Student: The target is a DinB-like domain-containing protein from Chloroflexota: MSRIDFVTGAPEKYAHLVEALATVATRLRATVEGKRDAELRREPEGAWSAHHVLAHMAVFAQRNGVFIHQMGTMSDPERLPFDEEVETKTWMGKPAASLIDMIEEEIGRTVAFLSHTPDASWGRPGKIRGARRSLRQQVESHGNHMAEHIEQIRTVLATK

The starting nanobody is: QVQLVESGGGLVQAGDSLRLSCAASGRGFRSYSMAWFRQAPGKEREFVAAISWNGRSTYYADSVRGRFTISKDNAKNTVNLRMNSLKSEDTAIYYCAAGLFFSDDGFYDPDGKTYWGQGTQVTVSS

Backbone model:
């Protein structure tokens, strides 16, 4: 058995995409450090609260994490449809710390999976309501989505 | 909750310019990225342009790059699409959309909440 390629984590070609996900939880914790729950729940005019954005991120960390795993292990999977607004409202009932813990756990699972995913698998297809995506495209979109929401949280918390 | 109202459509000649506007309101509208899509009769809705929630990033479909400009006016809570050098193939209903993320190829997650306006007709005659 050769473990060299798999022990070093994600293939070199896609390592930057895995790293973008791997840093999400650390960046989130730094962004909310020192903020009180009431401050996190405040909704500036016309904008979601930081807490609302965290709940939304938790939903997608779970749903995209499952789908990414399916794309790496199944033939052309289709992601199970869900109602994001309903799920986000459910998760908004949890404290911000719990939401960040869930995001860390779900993304940690995804990163662990991707770190052992061979280069050839990053072209594997899957579908979201008929729209075809490759594993590479889905992982890149997921990381970009998380990064945009971290910036949203930072902006909301800086707004008075 | 987010409401979007497009305006500015109409009948124009090929080569003309036209400006579409989309007024946004409702809870959370400033946290959304904004986009324009269009749909010609008998065709699927296609991506035209997007602008990020903070206005810093813009994206365009290849068919409109260099001719169309998307911009955001946060003071007026509007998103505009300036369309120059119009062609007959630009004839379509143009829809304003609001979503939490649009990728640079126009992908938006259909299970994520996306709000759509009712559309405004643009007709380009030769």
């Amino acid at each position: 058995m050769s473990r060299i390629d798999f022990v070093t984590g994600a293939p070199e070609k896609y390592a930057h995409l895995v790293e973008a996900l791997a840093t999400v939880a650390t960046r989130l914790r730094a962004t909310v450090e020192g903020k009180r729950d009431a401050e996190l729940r405040r909704e500036p005019e016309g904008a979601w609260s930081a807490h609302h954005v965290l709940a939304h991120m938790a939903v997608f960390a779970q749903r995209n994490g499952v789908f990414i795993h399916q794309m790496g292990t199944m033939s052309d999977p289709e992601r199970l449809p869900f109602d994001e607004e309903v799920e986000t409202k459910t998760w908004m009932g949890k404290p911000a710390a719990s939401l960040i813990d869930m995001i860390e756990e779900e993304i940690g699972r995804t990163v662990a999976f991707l770190s052992h995913t061979p280069d050839a698998s990053w072209g594997r297809p899957g579908k979201i309501r008929g729209a075809r995506r490759s594993l590479r495209q889905q992982v890149e979109s997921h990381g970009n989505h998380m990064a945009e929401h971290i910036e949203q949280i930072r902006t909301v918390l800086a707004t008075k | 909750q987010v409401q979007l109202v497009e305006s500015g459509g109409g009948l124009v000649q090929a080569g003309d310019s036209l400006r579409l506007s989309c007024a946004a309101s409702g809870r959370g509208f400033r946290s959304y990225s904004m986009a324009w899509f269009r749909q010609a009769p008998g065709k699927e809705r296609e991506f035209v342009a997007a602008i990020s929630w903070n206005g810093r990033s813009t994206y365009y479909a290849d068919s409109v790059r260099g001719r169309f400009t998307i911009s955001k006016d946060n003071a007026k809570n509007t998103v505009n699409l300036r369309m120059n050098s119009l062609k007959s193939e630009d004839t379509a209903i143009y829809y304003c959309a609001a979503g939490l993320f649009f990728s640079d190829d126009g992908f938006y997650d259909p299970d994520g909440k996306t709000y759509w306006g009712q559309g405004t007709q643009v007709t380009v005659s030769s």

With each chain numbered sequentially, how does the nanobody sit?

Tutor: CDR1 lies along the target's E43 to W48 loop, and W53 in CDR2 rests on the helix bearing E148 and Q152. CDR3 spans the target's H56, F60, H145 and I128 and pairs aspartates with its R79, R129 and R133. None of these binders has been made or tested; structures and outcomes alike are computed.

Student: In CDR3, D109 packs on the target's F60 and forms a salt bridge with R79. Can I order D109L without worrying about losing binding?

Tutor: No, predicted binding drops sharply, and no reliable pose emerges. Leucine cannot pair with arginine, so the missing charge is a likely cause.

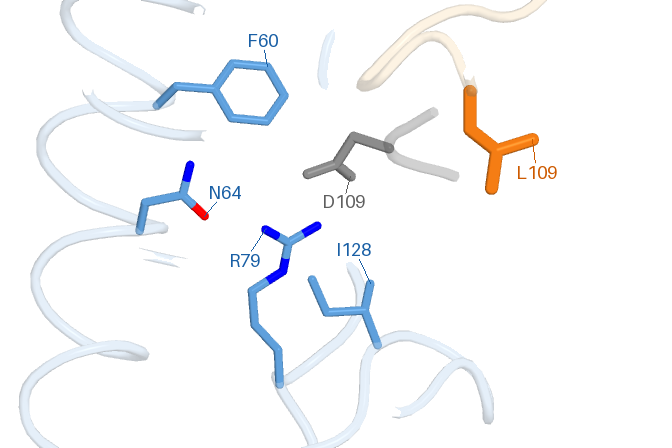
D109L overlaid on the earlier pose near target F60 and R79, with the old side chain gray, the new one orange and target residues blue. These views use one predicted model apiece and draw its polar contacts as dashes; the description keeps to bonds found in a majority of the models.

Student: F29 lies against the target's G46, F107 covers I128 and R133, and G112 grazes F60 and E84. How does a variant with F29L, F107S and G112K rank?

Tutor: Far below the starting design in predicted binding, with no convincing placement. Serine may leave the I128 patch uncovered, but the three mutations cannot be separated.

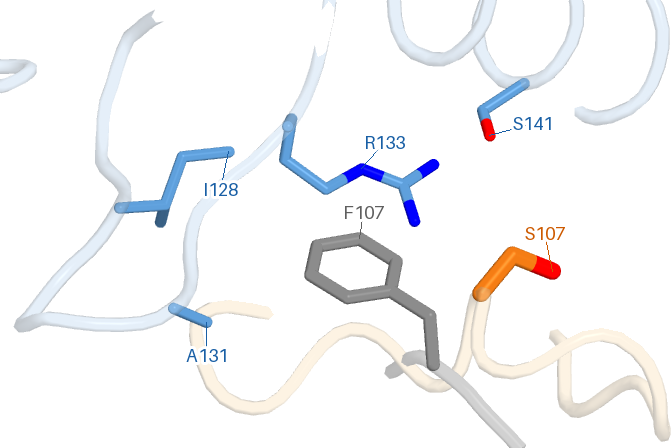
F107S overlaid on the earlier pose, beside target I128, A131 and R133.

Student: F29, in CDR1, also shares a backbone hydrogen bond with the target's G46. How would you describe the impact of F29Y alone?

Tutor: Positive, by prediction, making this the best design so far. Tyrosine keeps the same contacts, while the binder's F102 replaces F101 against the target's H145. The contacts do not clearly explain the gain.

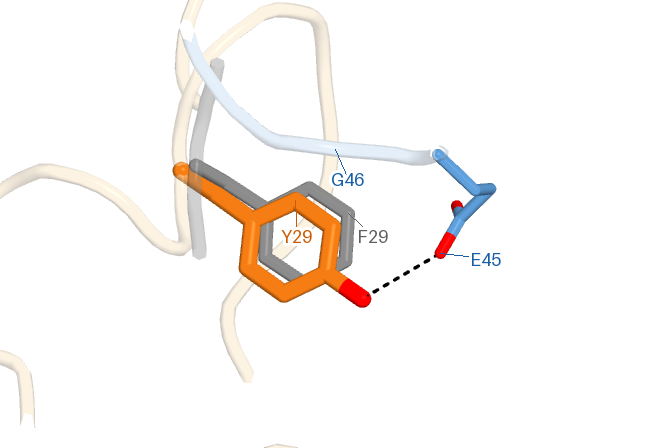
F29Y beside target E45 and G46.

Student: G26 skims the target's G46, while R30 bonds to the E45 and G46 backbone, packs on A47 and pairs with E45's charge. Is G26D with R30I safe to order?

Tutor: No, binding is expected to fall steeply, and the pose becomes uncertain. Isoleucine cannot make the salt bridge, and the new aspartate may be repelled by this acidic loop.

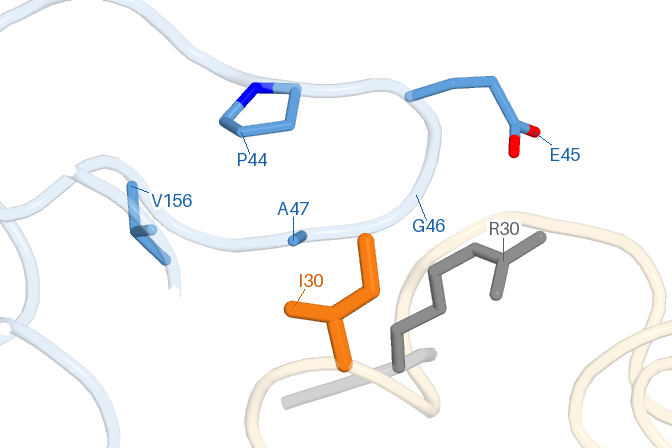
R30I overlaid on the earlier pose, near target E45, G46 and A47.

Student: In CDR3, L100 packs on the target's H56 and F60, and S103 has no steady partner. Where does L100S with S103D rank?

Tutor: Above the best design so far in predicted binding, so both carry forward. S100 hydrogen-bonds to the target's H56, D103 gains a salt bridge with R133 and a hydrogen bond to S141, and the binder's F101 returns to H145. The new charge pair plausibly helps, though this variant does not isolate it.

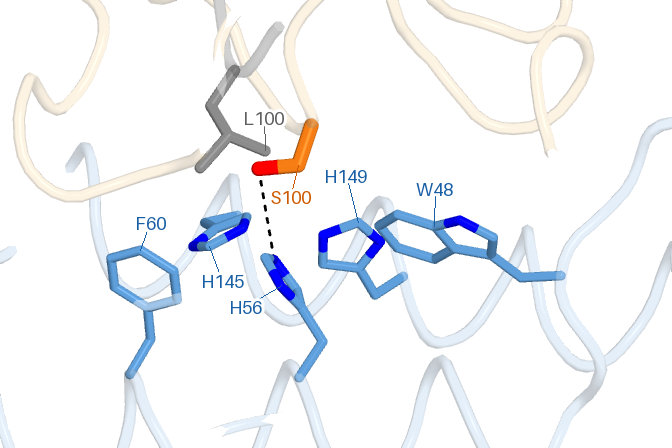
L100S among target W48, H56 and F60.

Student: G99 makes no lasting contact, S100 bonds to the target's H56, and F101 packs on N144, H145 and E148. What is the impact of G99I, S100L and F101W?

Tutor: Most likely positive; the prediction makes this the best design so far. The restored leucine packs on the target's W48, H56 and E84, and the larger tryptophan bridges F60 and H145, while I99 finds no steady partner. Fuller coverage of these rings may help, but the credit belongs to the set.

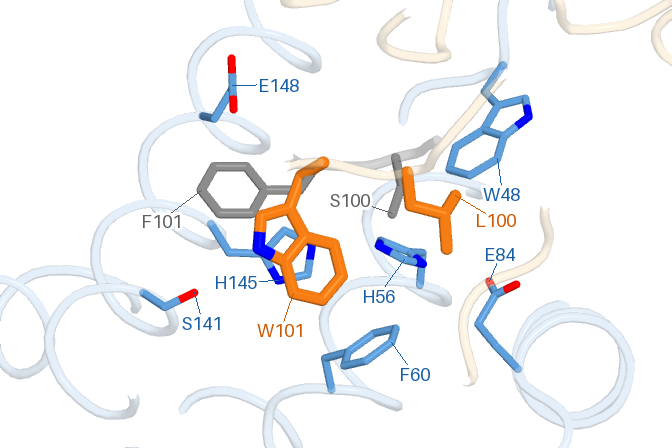
F101W and S100L near target W48, H56, F60 and H145.

Student: W101 now spans the target's F60 and H145, P110 rests on I128 and R129, and G112 brushes E84. Can I order W101H, P110Y and G112Y without losing binding?

Tutor: No, modelled binding drops. H101 keeps the target's H145 and bonds to E148 but leaves F60, and Y110 keeps only R129. Y112 reaches H56, F60 and H145, yet the binder's L100 and D111 lose contacts with E84. The tyrosine may crowd its neighbors.

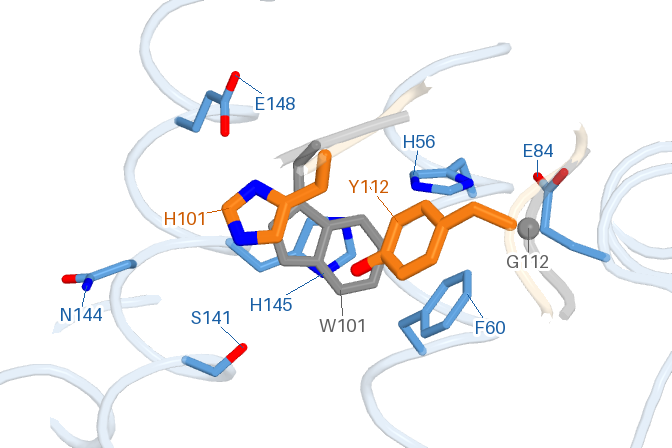
W101H and G112Y near target H56, F60, H145 and E148.

Student: D103 pairs with the target's R133 and bonds to S141. How does D103H rank?

Tutor: Below the best design so far, as predicted. Histidine loses both bonds and only grazes S141. This single mutation suggests that a small, negative side chain suits the spot.

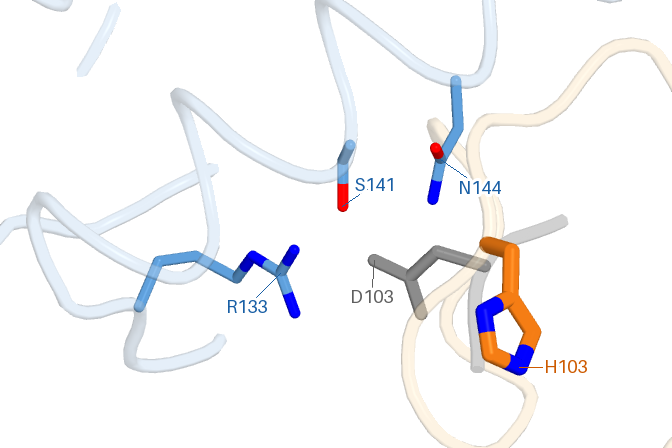
D103H near target R133 and S141.

Student: G28 lightly touches the target's G46 to W48, D103 holds R133 and S141, and D105 hydrogen-bonds to Q137. What do G28V, D103M and D105S do?

Tutor: The predicted effect is strongly negative. M103 merely packs on the target's S141, V28 and S105 lack steady contacts, and the binder's Y29 and R30 lose their backbone bonds to G46. Both loops seem to suffer, perhaps because branched valine distorts CDR1 while CDR3 loses charge.

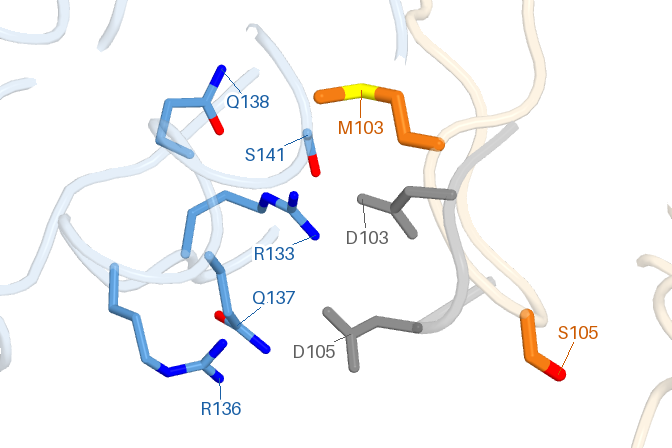
D103M and D105S near target R133, Q137 and S141.

Student: G28 skims that same target loop, S52 in CDR2 just reaches E148, and G112 just reaches E84. Could I safely order G28R, S52T and G112S?

Tutor: No, binding is predicted to weaken. R28 gains a salt bridge with the target's E43 and packs on A47, W48 and H52, while T52 and S112 make only glancing contact. However, the binder's R30 loses its bond to E45's backbone and its packing on A47. The glycines may allow loop shapes that matter more than added contacts.

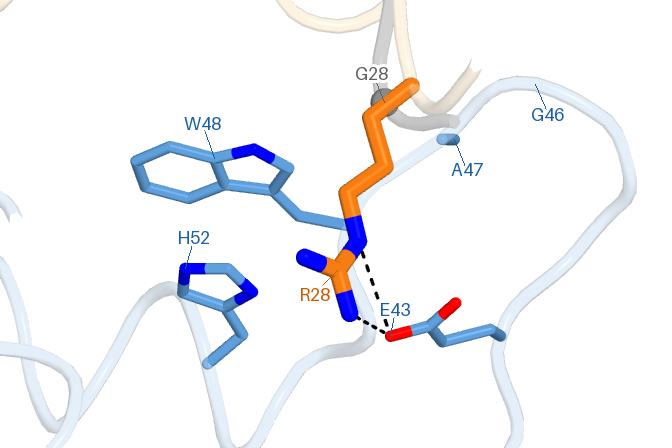
G28R near target E43, A47, W48 and H52.

Student: D105 bonds to the target's Q137, and D111 pairs with R79 and R129 while lying along P81 to E84. Where does D105K with D111N rank?

Tutor: Below the best design so far in computed binding. N111 keeps the packing and backbone bonds, but trades two salt bridges for a hydrogen bond to the target's R79. K105 hardly reaches Q137. Removing two acids and adding a lysine probably suits this arginine-rich surface poorly.

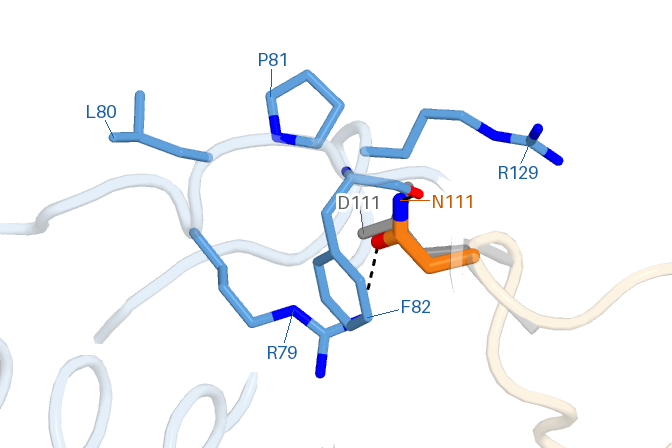
D111N near target R79, F82 and R129.

Student: Y29 sits on the target's G46, W101 on F60 and H145, and D109 on F60 and R79. What is the impact of Y29F, W101H and D109Q?

Tutor: Very negative, according to the prediction. F29 keeps its contacts, H101 trades the target's F60 for S141 and N144, and Q109 holds nothing steadily. The lost salt bridge fits the D109L result, though the other two mutations may contribute.

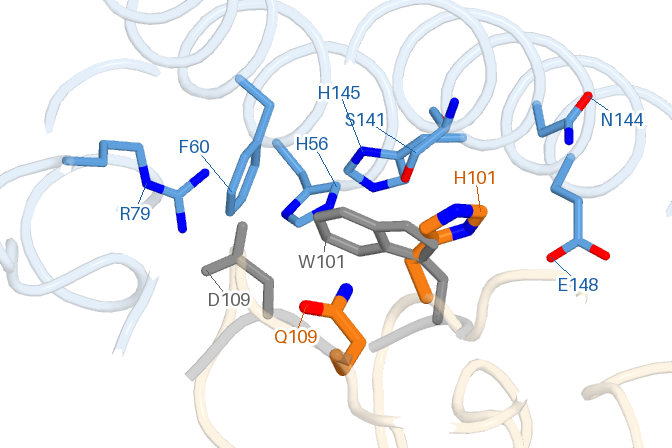
W101H and D109Q near target F60, R79, S141 and H145.

Student: Y32, in CDR1, packs on the target's W48. Can I order Y32L without worry?

Tutor: Yes, predicted binding holds steady, though the mutation is not kept. Leucine also packs on W48, so a ring seems unnecessary.

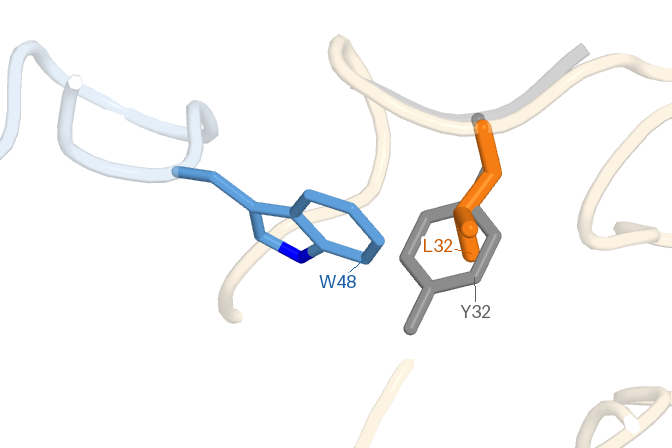
Y32L beside target W48.

Student: With Y32 still on the target's W48 and D105 bonded to Q137, how does Y32R with D105N rank?

Tutor: Level with the best design so far in predicted binding, so neither is adopted. Arginine packs on W48, probably through its long stem, and N105 only brushes Q137. That hydrogen bond looks dispensable.

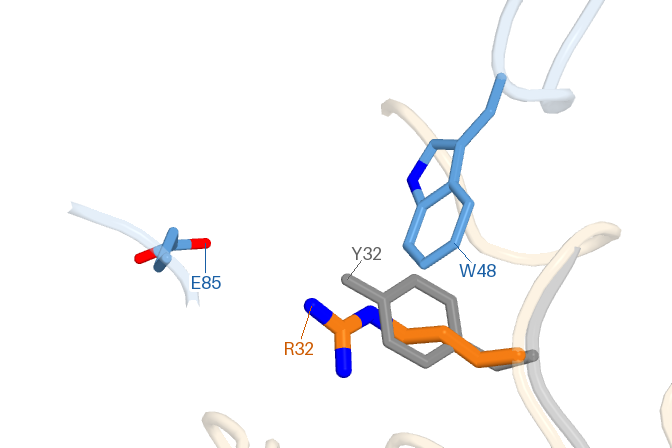
Y32R near target W48 and E85.

Student: In CDR3, F107 packs on the target's I128, A131 and R133. How would you describe F107V?

Tutor: As a likely loss in predicted binding. Valine retains only a faint touch on R133 and is presumably too short to cover the patch, which also fits the variant containing F107S.

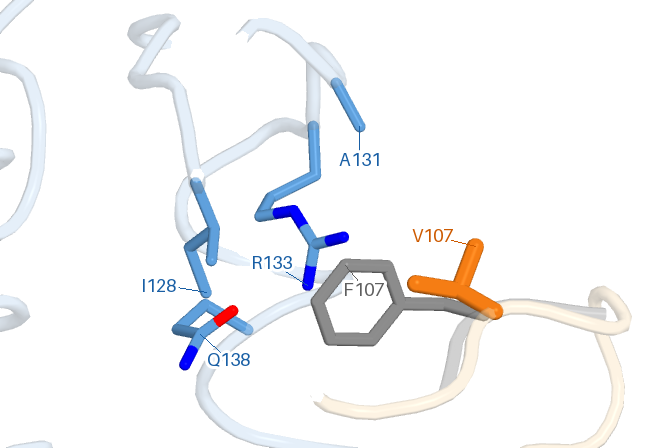
F107V near target I128, A131 and R133.

Student: In CDR1, R27 forms a salt bridge with the target's E43. Is R27N safe to order?

Tutor: Yes, binding is expected to stay about the same, and R27 is retained. Asparagine scarcely contacts E43, so this bridge apparently adds little, perhaps because water competes for it.

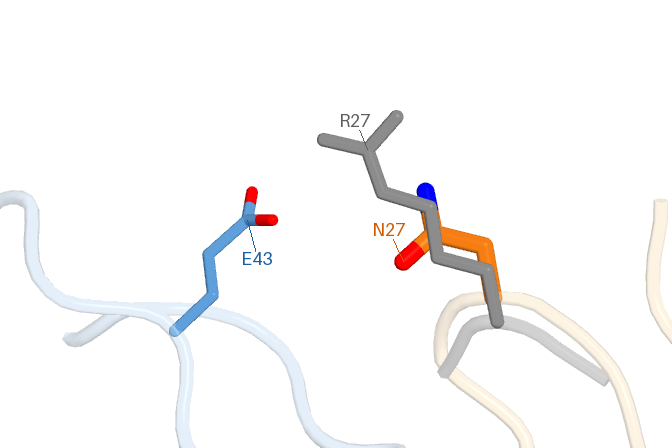
R27N beside target E43.

Student: Which design is best overall?

Tutor: The one carrying F29Y, G99I, F101W and S103D, with a confidently modelled interface and far better predicted binding than the start: QVQLVESGGGLVQAGDSLRLSCAASGRGYRSYSMAWFRQAPGKEREFVAAISWNGRSTYYADSVRGRFTISKDNAKNTVNLRMNSLKSEDTAIYYCAAILWFDDDGFYDPDGKTYWGQGTQVTVSS

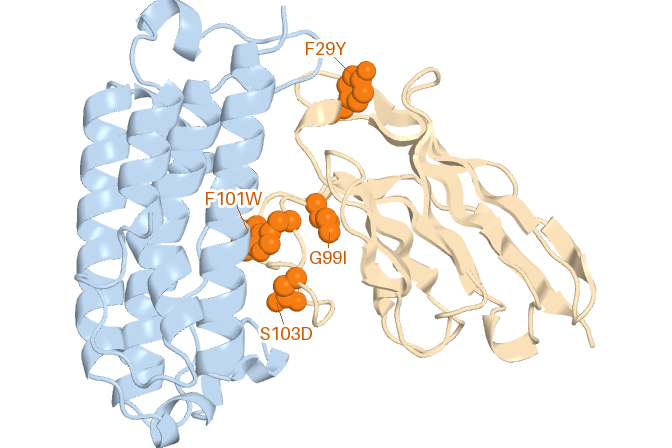
The final complex, target pale blue and binder pale orange, with side chains that differ from the start as orange spheres.

Student: What does this target want from a binder?

Tutor: The predictions favor an acidic CDR3, with aspartates at 103, 109 and 111 facing the target's R133, R79 and R129. They favor a large ring at binder position 107 over the target's I128, and the combination of I99, L100 and W101, the last two covering W48, H56, F60 and H145. In CDR1 they favor Y29 and R30 along the target's G46 loop. The binder's W53 also packs broadly, but is never varied.

Binder positions 27, 32 and 105 look tolerant. The predictions argue against neutralizing the three aspartates or shrinking F107. Replacing G28 or G112 also looks risky, although that evidence comes only from combined mutations.